# Mutating a minibinder against a WYL domain-containing protein

The most distinctive residue at this site is a target phenylalanine, around which side chains from the starting binder's first strand and helix gather. The target is a WYL domain-containing protein from Eubacteriales, and the binder is an 83-residue minibinder.

Target sequence: LRKNLLTIQRAIDGGVQISFTFNGYDKYKKLVPNHNKKDTVSPYYIVASGGRYYLLACEELVFSEKTFRNMSIWRIDLMSEIEIPGRDEKHNINGIPSVSKWKVDNLPQSWSEDFQLSHLNMSFDNPVKIKLRIKSPKEKDNPSKPLRADYTFMYDWFGDTFKYIRTEESEPYDDIVEVKCSPYAMANWALQYSDRVEIIEPESVRNMVIEKAMSLNKKYIEK

Starting binder sequence: MDILSVKSFKVEINGEDYLIVLKLYDDDDDDDSRRLYAYVYDDDGELIYEAELEGDDDDDFDIDKLDPELAEIVEEMRDYFYD

A model of the two together, with the target as the first chain:
Amino acid sequence: LRKNLLTIQRAIDGGVQISFTFNGYDKYKKLVPNHNKKDTVSPYYIVASGGRYYLLACEELVFSEKTFRNMSIWRIDLMSEIEIPGRDEKHNINGIPSVSKWKVDNLPQSWSEDFQLSHLNMSFDNPVKIKLRIKSPKEKDNPSKPLRADYTFMYDWFGDTFKYIRTEESEPYDDIVEVKCSPYAMANWALQYSDRVEIIEPESVRNMVIEKAMSLNKKYIEK
Amino acid sequence: MDILSVKSFKVEINGEDYLIVLKLYDDDDDDDSRRLYAYVYDDDGELIYEAELEGDDDDDFDIDKLDPELAEIVEEMRDYFYD
Repeated sequence: LRKNLLTIQRAIDGGVQISFTFNGYDKYKKLVPNHNKKDTVSPYYIVASGGRYYLLACEELVFSEKTFRNMSIWRIDLMSEIEIPGRDEKHNINGIPSVSKWKVDNLPQSWSEDFQLSHLNMSFDNPVKIKLRIKSPKEKDNPSKPLRADYTFMYDWFGDTFKYIRTEESEPYDDIVEVKCSPYAMANWALQYSDRVEIIEPESVRNMVIEKAMSLNKKYIEK
Repeated sequence: MDILSVKSFKVEINGEDYLIVLKLYDDDDDDDSRRLYAYVYDDDGELIYEAELEGDDDDDFDIDKLDPELAEIVEEMRDYFYD
């Protein structure tokens, strides 16, 4: 991993492309290629998320006679044989120039915390506004007084980007909160925090959670 | 399933923007597989197509309901990435 990071960072600093084999781990903990082709990309950002390093890069692919400069994201620990194609130290050639960032579809021009927080676990489906119900803590001594949930987990995952909207005026006085995030990432995240969080809107994301809950029920209960 | 890689493609057809997202998963439920899924979103961010690119599909989405140009692009992606 360290060797991969150093090679990639050198290419980023030099504004040049890299090539590599993209792999997965087999049951014997060995890297095996996902497909028979090497990938060639223009690298832009190394990002740490969830204890892993990711590369944000651009590919140049053609489909239906359209040329795409598509943003792509790669786990760096799954990359092997990373090279800088076209490098020629004898002639002081650093490699093949990378695509300029402004030509890449949906690539942020600088890495930002807001971008990372809206794409939990590097899930890059299009972020949407999602309303959450945050369960109020149980309180027995004054039911007419709204209780405040502990928001540490919300800050840990969303930083300053989540928005408090309101507290419901009837028992149990849950809070309504809004985030902008990937639907797929949010559905998985809501399962993780299902003891405290319910997705309200949009209905499509709420239904993703319902389907996952039904799948868990089938696996563990109806078996 | 863990996401191993993601690719996104912006497609403009008749003045409307669509987003095609390809996700490569490590499938925890199948001991020998990586699964490649395609997701197509409209300009409002609504999911209008979802399918696994390598196999038969049980979901509610039908590629024939997509704009023909989008459908052609998705099918070429299937051919390009599946081997």

That phenylalanine is the target's F63, which forms a hydrophobic patch with L61 and F68. Next to it, the binder's first strand pairs with a target strand, with backbone hydrogen bonds from binder V6 to target I73 and from binder S8 to target M71.

All structures and binding effects here are computed predictions, not laboratory measurements. Each variant is a mutation of the binder, made on and compared with the current lead, meaning the best design up to that point.

## The start of the first strand

The I3V variant is predicted to bind more weakly than the current lead, which is the starting design. Binder I3 only grazes target R75 and S123, and valine keeps its branched shape while being one carbon shorter. Even so, the variant cannot be placed reliably on the target. Such light contacts don't explain the loss, and I3 stays.

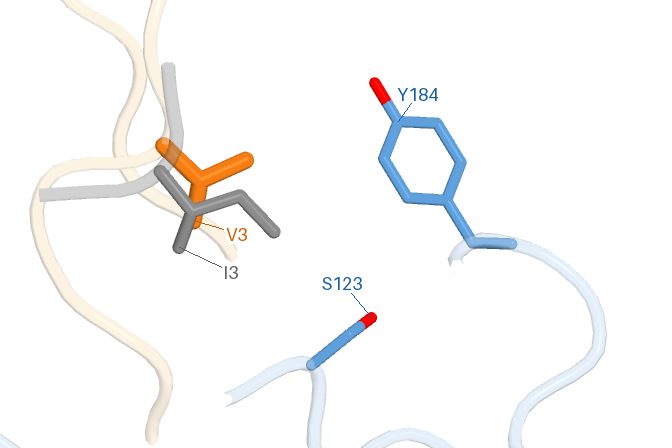
I3V laid onto the earlier design's pose near target S123 and Y184, with the old side chain in gray, the new one in orange and target residues in blue. Dashes in these pictures mark polar contacts in a single prediction; the description keeps to bonds found in a majority of the models.

## The helix and strand facing target F63

All told, the E76K variant is expected to bind far more weakly. On the binder's helix, E76 rests against target F63 and S64 and hydrogen bonds to both the side chain and the backbone of S64. With lysine, no dependable bound arrangement emerges. A carboxylate accepts hydrogen bonds whereas lysine's ammonium group donates them, so the mutation probably removes what S64 pairs with.

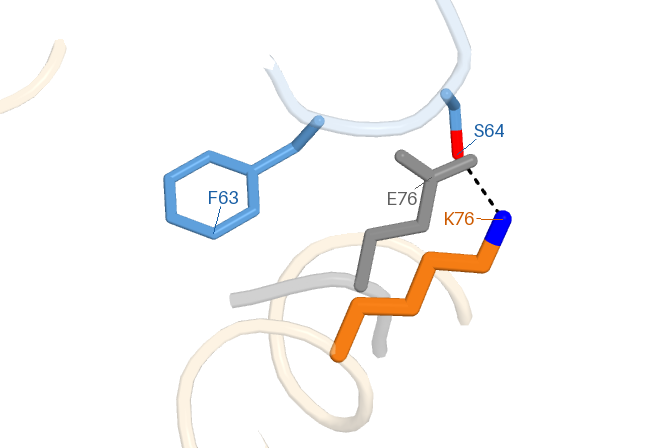
E76K on the binder's helix, shown with target F63 and S64.

E76W seems to hurt predicted binding badly. A large aromatic ring could in principle stack against target F63, but the position of the bound variant becomes uncertain. Tryptophan, like lysine, cannot reproduce glutamate's hydrogen bond acceptors, which suggests that the polar link to target S64 is what both variants lack. The lead keeps E76.

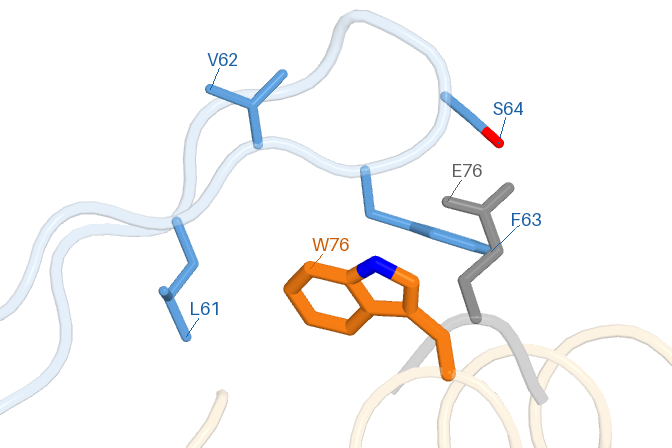
E76W beside target L61, V62, F63 and S64.

With F9W, interaction with the target is predicted to be strongly disfavoured. Binder F9 projects from the first strand and nestles among target L61, F63, F68 and N70. Tryptophan is still aromatic, but its wider ring system may not fit there. The variant has no trustworthy pose in which to check that idea.

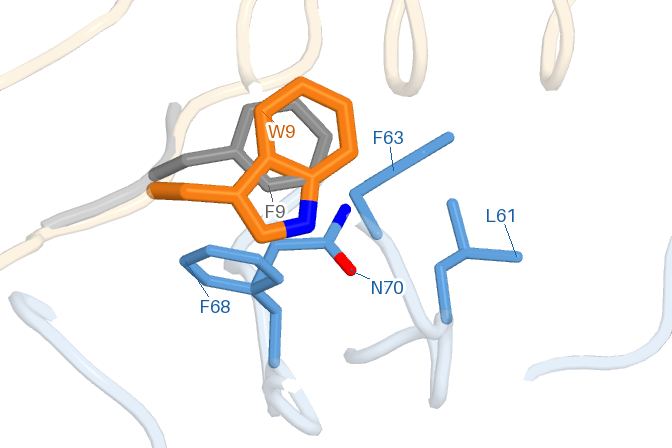
F9W laid onto the earlier design's pose, among target L61, F63, F68 and N70.

## The second strand and the aromatic patch

When L24M is modelled, the complex is destabilized. Binder L24, on the second strand, makes only glancing contact with target F22 and N34, and the methionine variant has no well-defined placement. Trading a branched side chain for a more flexible one might loosen the binder's own packing, but the interface contacts offer no clear cause.

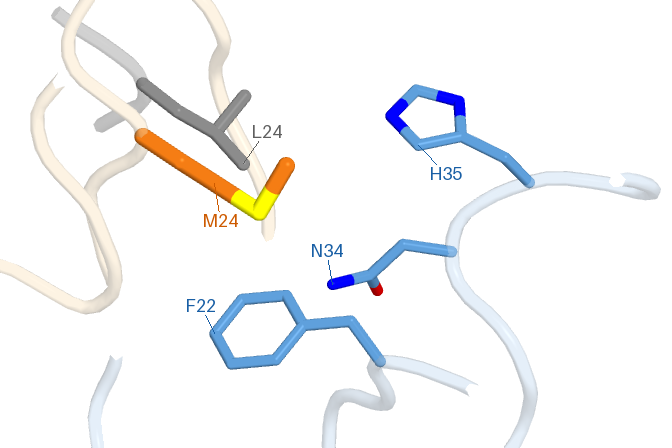
L24M near target F22, N34 and H35.

In terms of predicted binding, F9R is a large step backward from the current lead. The ring that sits against target L61, F63 and F68 gives way to a long, charged side chain, and no convincing complex results. Burying a guanidinium group among nonpolar residues is generally costly, which likely adds to the cost of losing the ring.

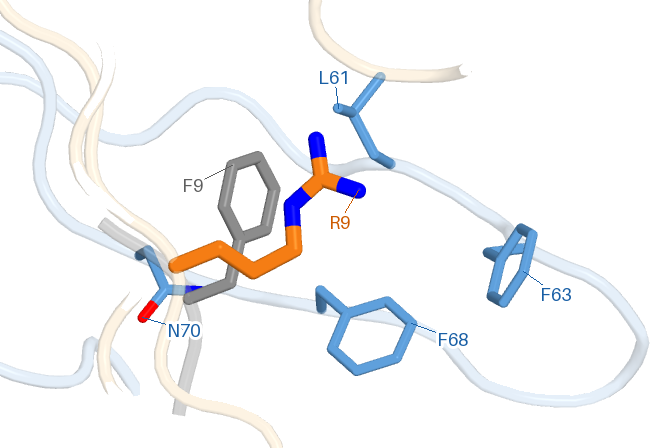
F9R with target L61, F63, F68 and N70.

The Y25W variant is expected to show weaker binding than the current lead. Binder Y25 lies on the second strand and has no consistent contact with the target, yet tryptophan here leaves the docking uncertain. No lost contact accounts for this, so any effect may be indirect.

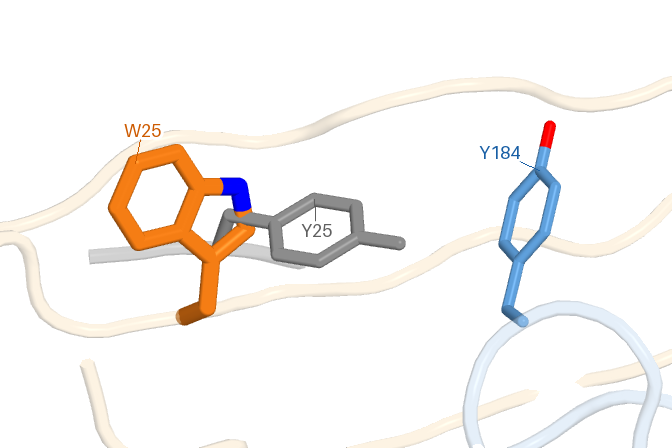
Y25W shown with target Y184.

On the whole, F9M binds much more weakly in the prediction. Methionine is hydrophobic and flexible, but it yields no reliable fit where binder F9 meets target L61, F63, F68 and N70. Since a larger aromatic, a charged chain and a nonpolar chain all fare poorly, the patch seems to select for the size and flat shape of a phenyl ring.

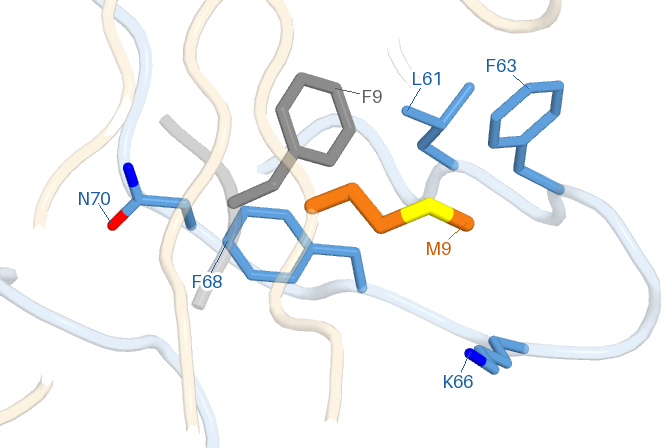
F9M among target L61, F63, K66, F68 and N70.

F81I appears to do serious harm to modelled binding. Binder F81, near the end of the helix, leans on target F63, and with isoleucine the binder has no settled position. The shorter side chain may fail to replace the contact between rings, and its beta branching is also less suited to a helix. None of the mutations so far is carried forward.

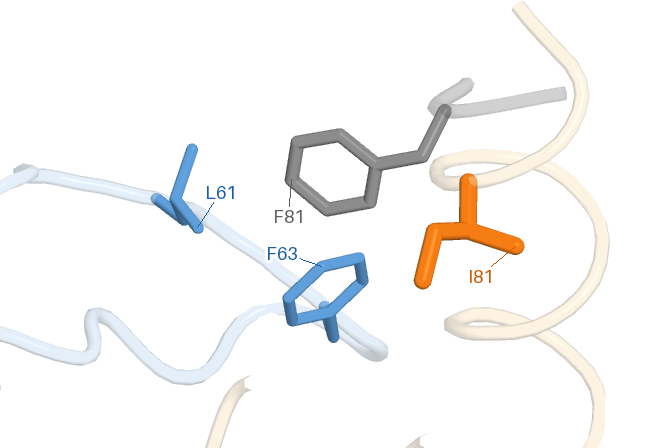
F81I next to target L61 and F63.

## The target loop around N126

Under L19K, the computed interaction with the target is favoured. On the binder's second strand, L19 lies against target N126, whereas K19 hydrogen bonds to it. A polar loop residue is plausibly better matched by lysine's amino group than by leucine.

Elsewhere, binder D2 gains a salt bridge with target R52 and binder S5 comes against target W74, so the benefit need not be entirely local. The L19K variant becomes the current lead.

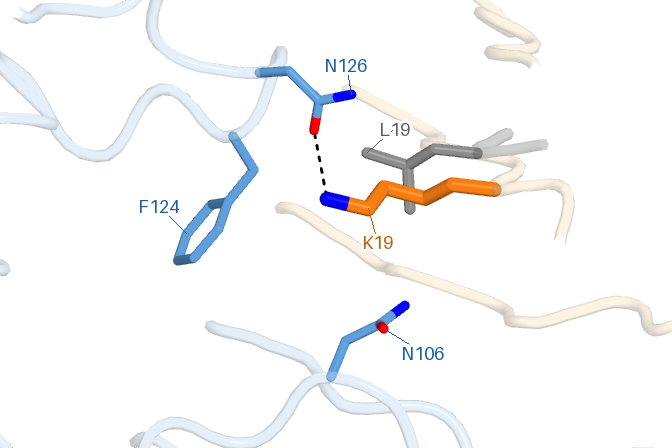
L19K with target N106, F124 and N126.

## Along the paired strands

Modelling K7H on that lead gives a more stable complex. Binder K7, on the first strand, lies against target E59 and forms a salt bridge with it. H7 hydrogen bonds to E59 instead and also touches target W74. The likely advantage is that a compact imidazole can serve an acidic neighbour and an aromatic one together.

The helix contacts shift as well: binder I73 moves from target F68 to K66, and binder E72 loses touch with target S64. K7H is carried forward with L19K.

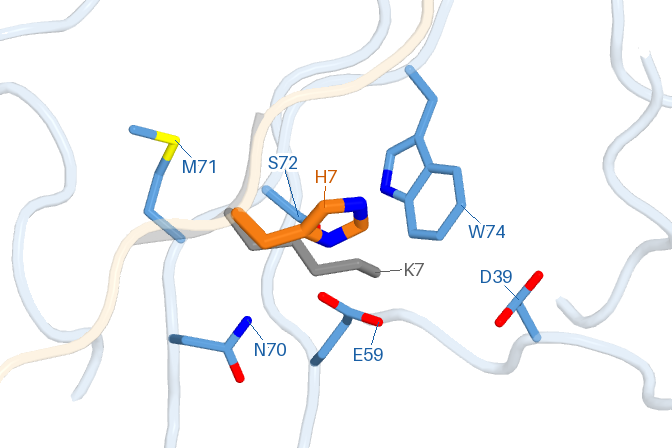
K7H surrounded by target residues including E59, S72 and W74.

For predicted binding, V6I is neither a gain nor a loss. Binder I6 keeps the backbone hydrogen bond to target I73 and adds packing against that residue, while binder H7 picks up target S72. Meanwhile, binder K23 and Y41 lose their contacts with target D125, and binder D29 loses its salt bridge with target K219. These changes may cancel out, and the lead retains V6.

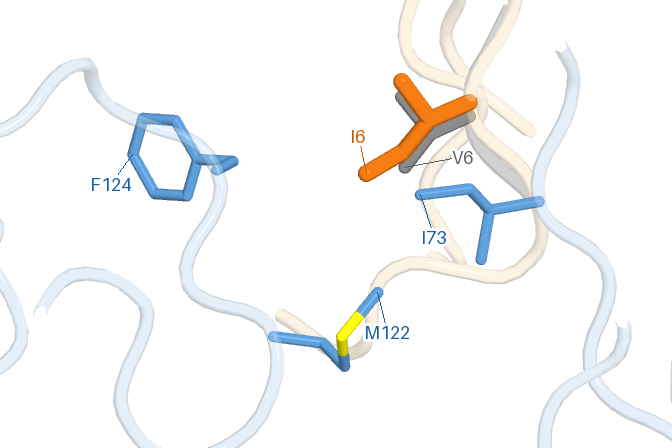
V6I beside target I73, M122 and F124.

The S8F variant is predicted to bind on par with the current lead. Binder S8 hydrogen bonds to target N106 as well as to the backbone of target M71. Phenylalanine preserves the backbone pairing and exchanges the N106 bond for packing against target M71, I73 and N106.

New contacts also appear from binder H7 to target S72, from binder L24 to target F22, and from binder R34 to the backbone of target Y25. There seems to be room for a ring here, but the extra contact brings no net benefit, perhaps because a polar bond is given up. S8 stays.

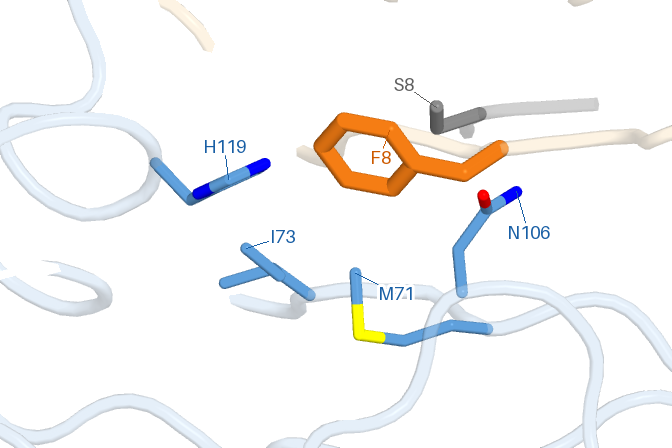
S8F with target M71, I73, N106 and H119.

All told, the L4M variant is computed to bind more strongly. Like leucine before it, binder M4 sits against target F22 and L78 and makes a backbone hydrogen bond with target R75. Methionine's flexible chain may follow that hydrophobic surface more closely, though the unchanged partners leave the gain unexplained.

The improvement comes even as binder K19 loses its hydrogen bond to target N126 and binder D29 loses its salt bridge with target K219. L4M joins the current lead.

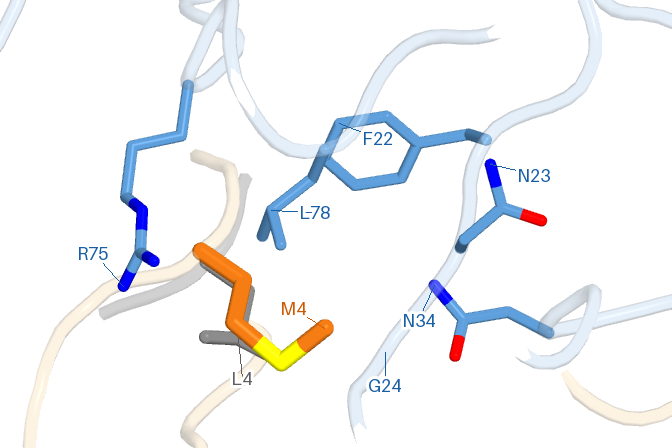
L4M among target residues including F22, R75 and L78.

## The rim near target G24 and Y25

D26Q seems not to matter for predicted binding. Binder D26, on the second strand, has no lasting contact with the target. The longer, neutral glutamine reaches target G24 and Y25 and hydrogen bonds to the Y25 backbone. That bond may only repay the cost of displacing water and ordering a flexible side chain. The mutation is not kept.

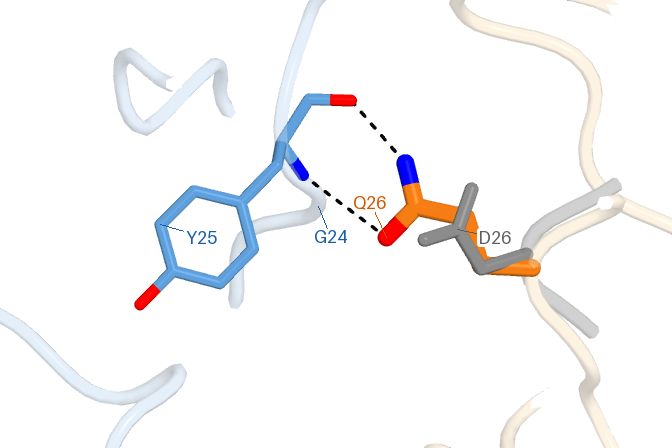
D26Q alongside target G24 and Y25.

## The whole interface

The best design overall is L4M+K7H+L19K, which is predicted to bind far better than the starting design.

Its sequence: MDIMSVHSFKVEINGEDYKIVLKLYDDDDDDDSRRLYAYVYDDDGELIYEAELEGDDDDDFDIDKLDPELAEIVEEMRDYFYD

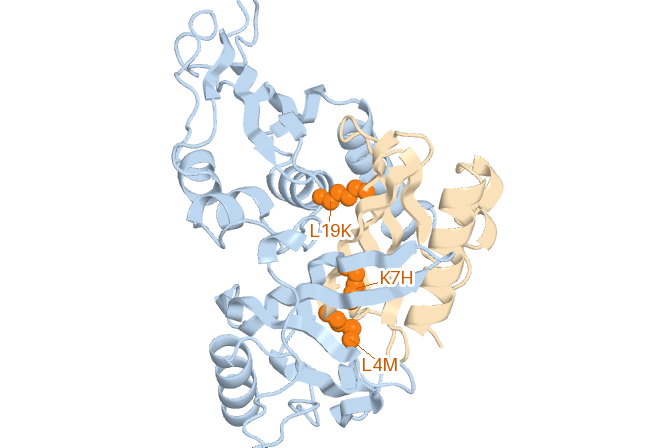
The final complex, with the target in pale blue, the binder in pale orange and the side chains of L4M+K7H+L19K as orange spheres.

The predictions favour a binder whose first strand pairs with target R75, I73 and M71 through the backbone at positions 4, 6 and 8. On that strand, they prefer methionine to leucine at position 4, against target F22 and L78, and histidine to lysine at position 7, beside target E59 and W74. Position 6 accepts valine or isoleucine, and position 8 serine or phenylalanine. Lysine is preferred to leucine at binder position 19, although its bond to target N126 does not persist.

Around target F63 the predictions are much stricter. They favour phenylalanine at binder position 9 and glutamate at 76 to hydrogen bond with target S64, with binder M77 and Y80 also covering the patch. Binder F81 is worth keeping, even though its contact with F63 is absent from the final interface.

The changes they most disfavour are a larger, charged or flexible substitute for binder F9, lysine or tryptophan in place of E76, and isoleucine at 81. They also warn against treating binder I3, L24 and Y25 as free positions, since even conservative mutations there weaken modelled binding despite little or no contact with the target.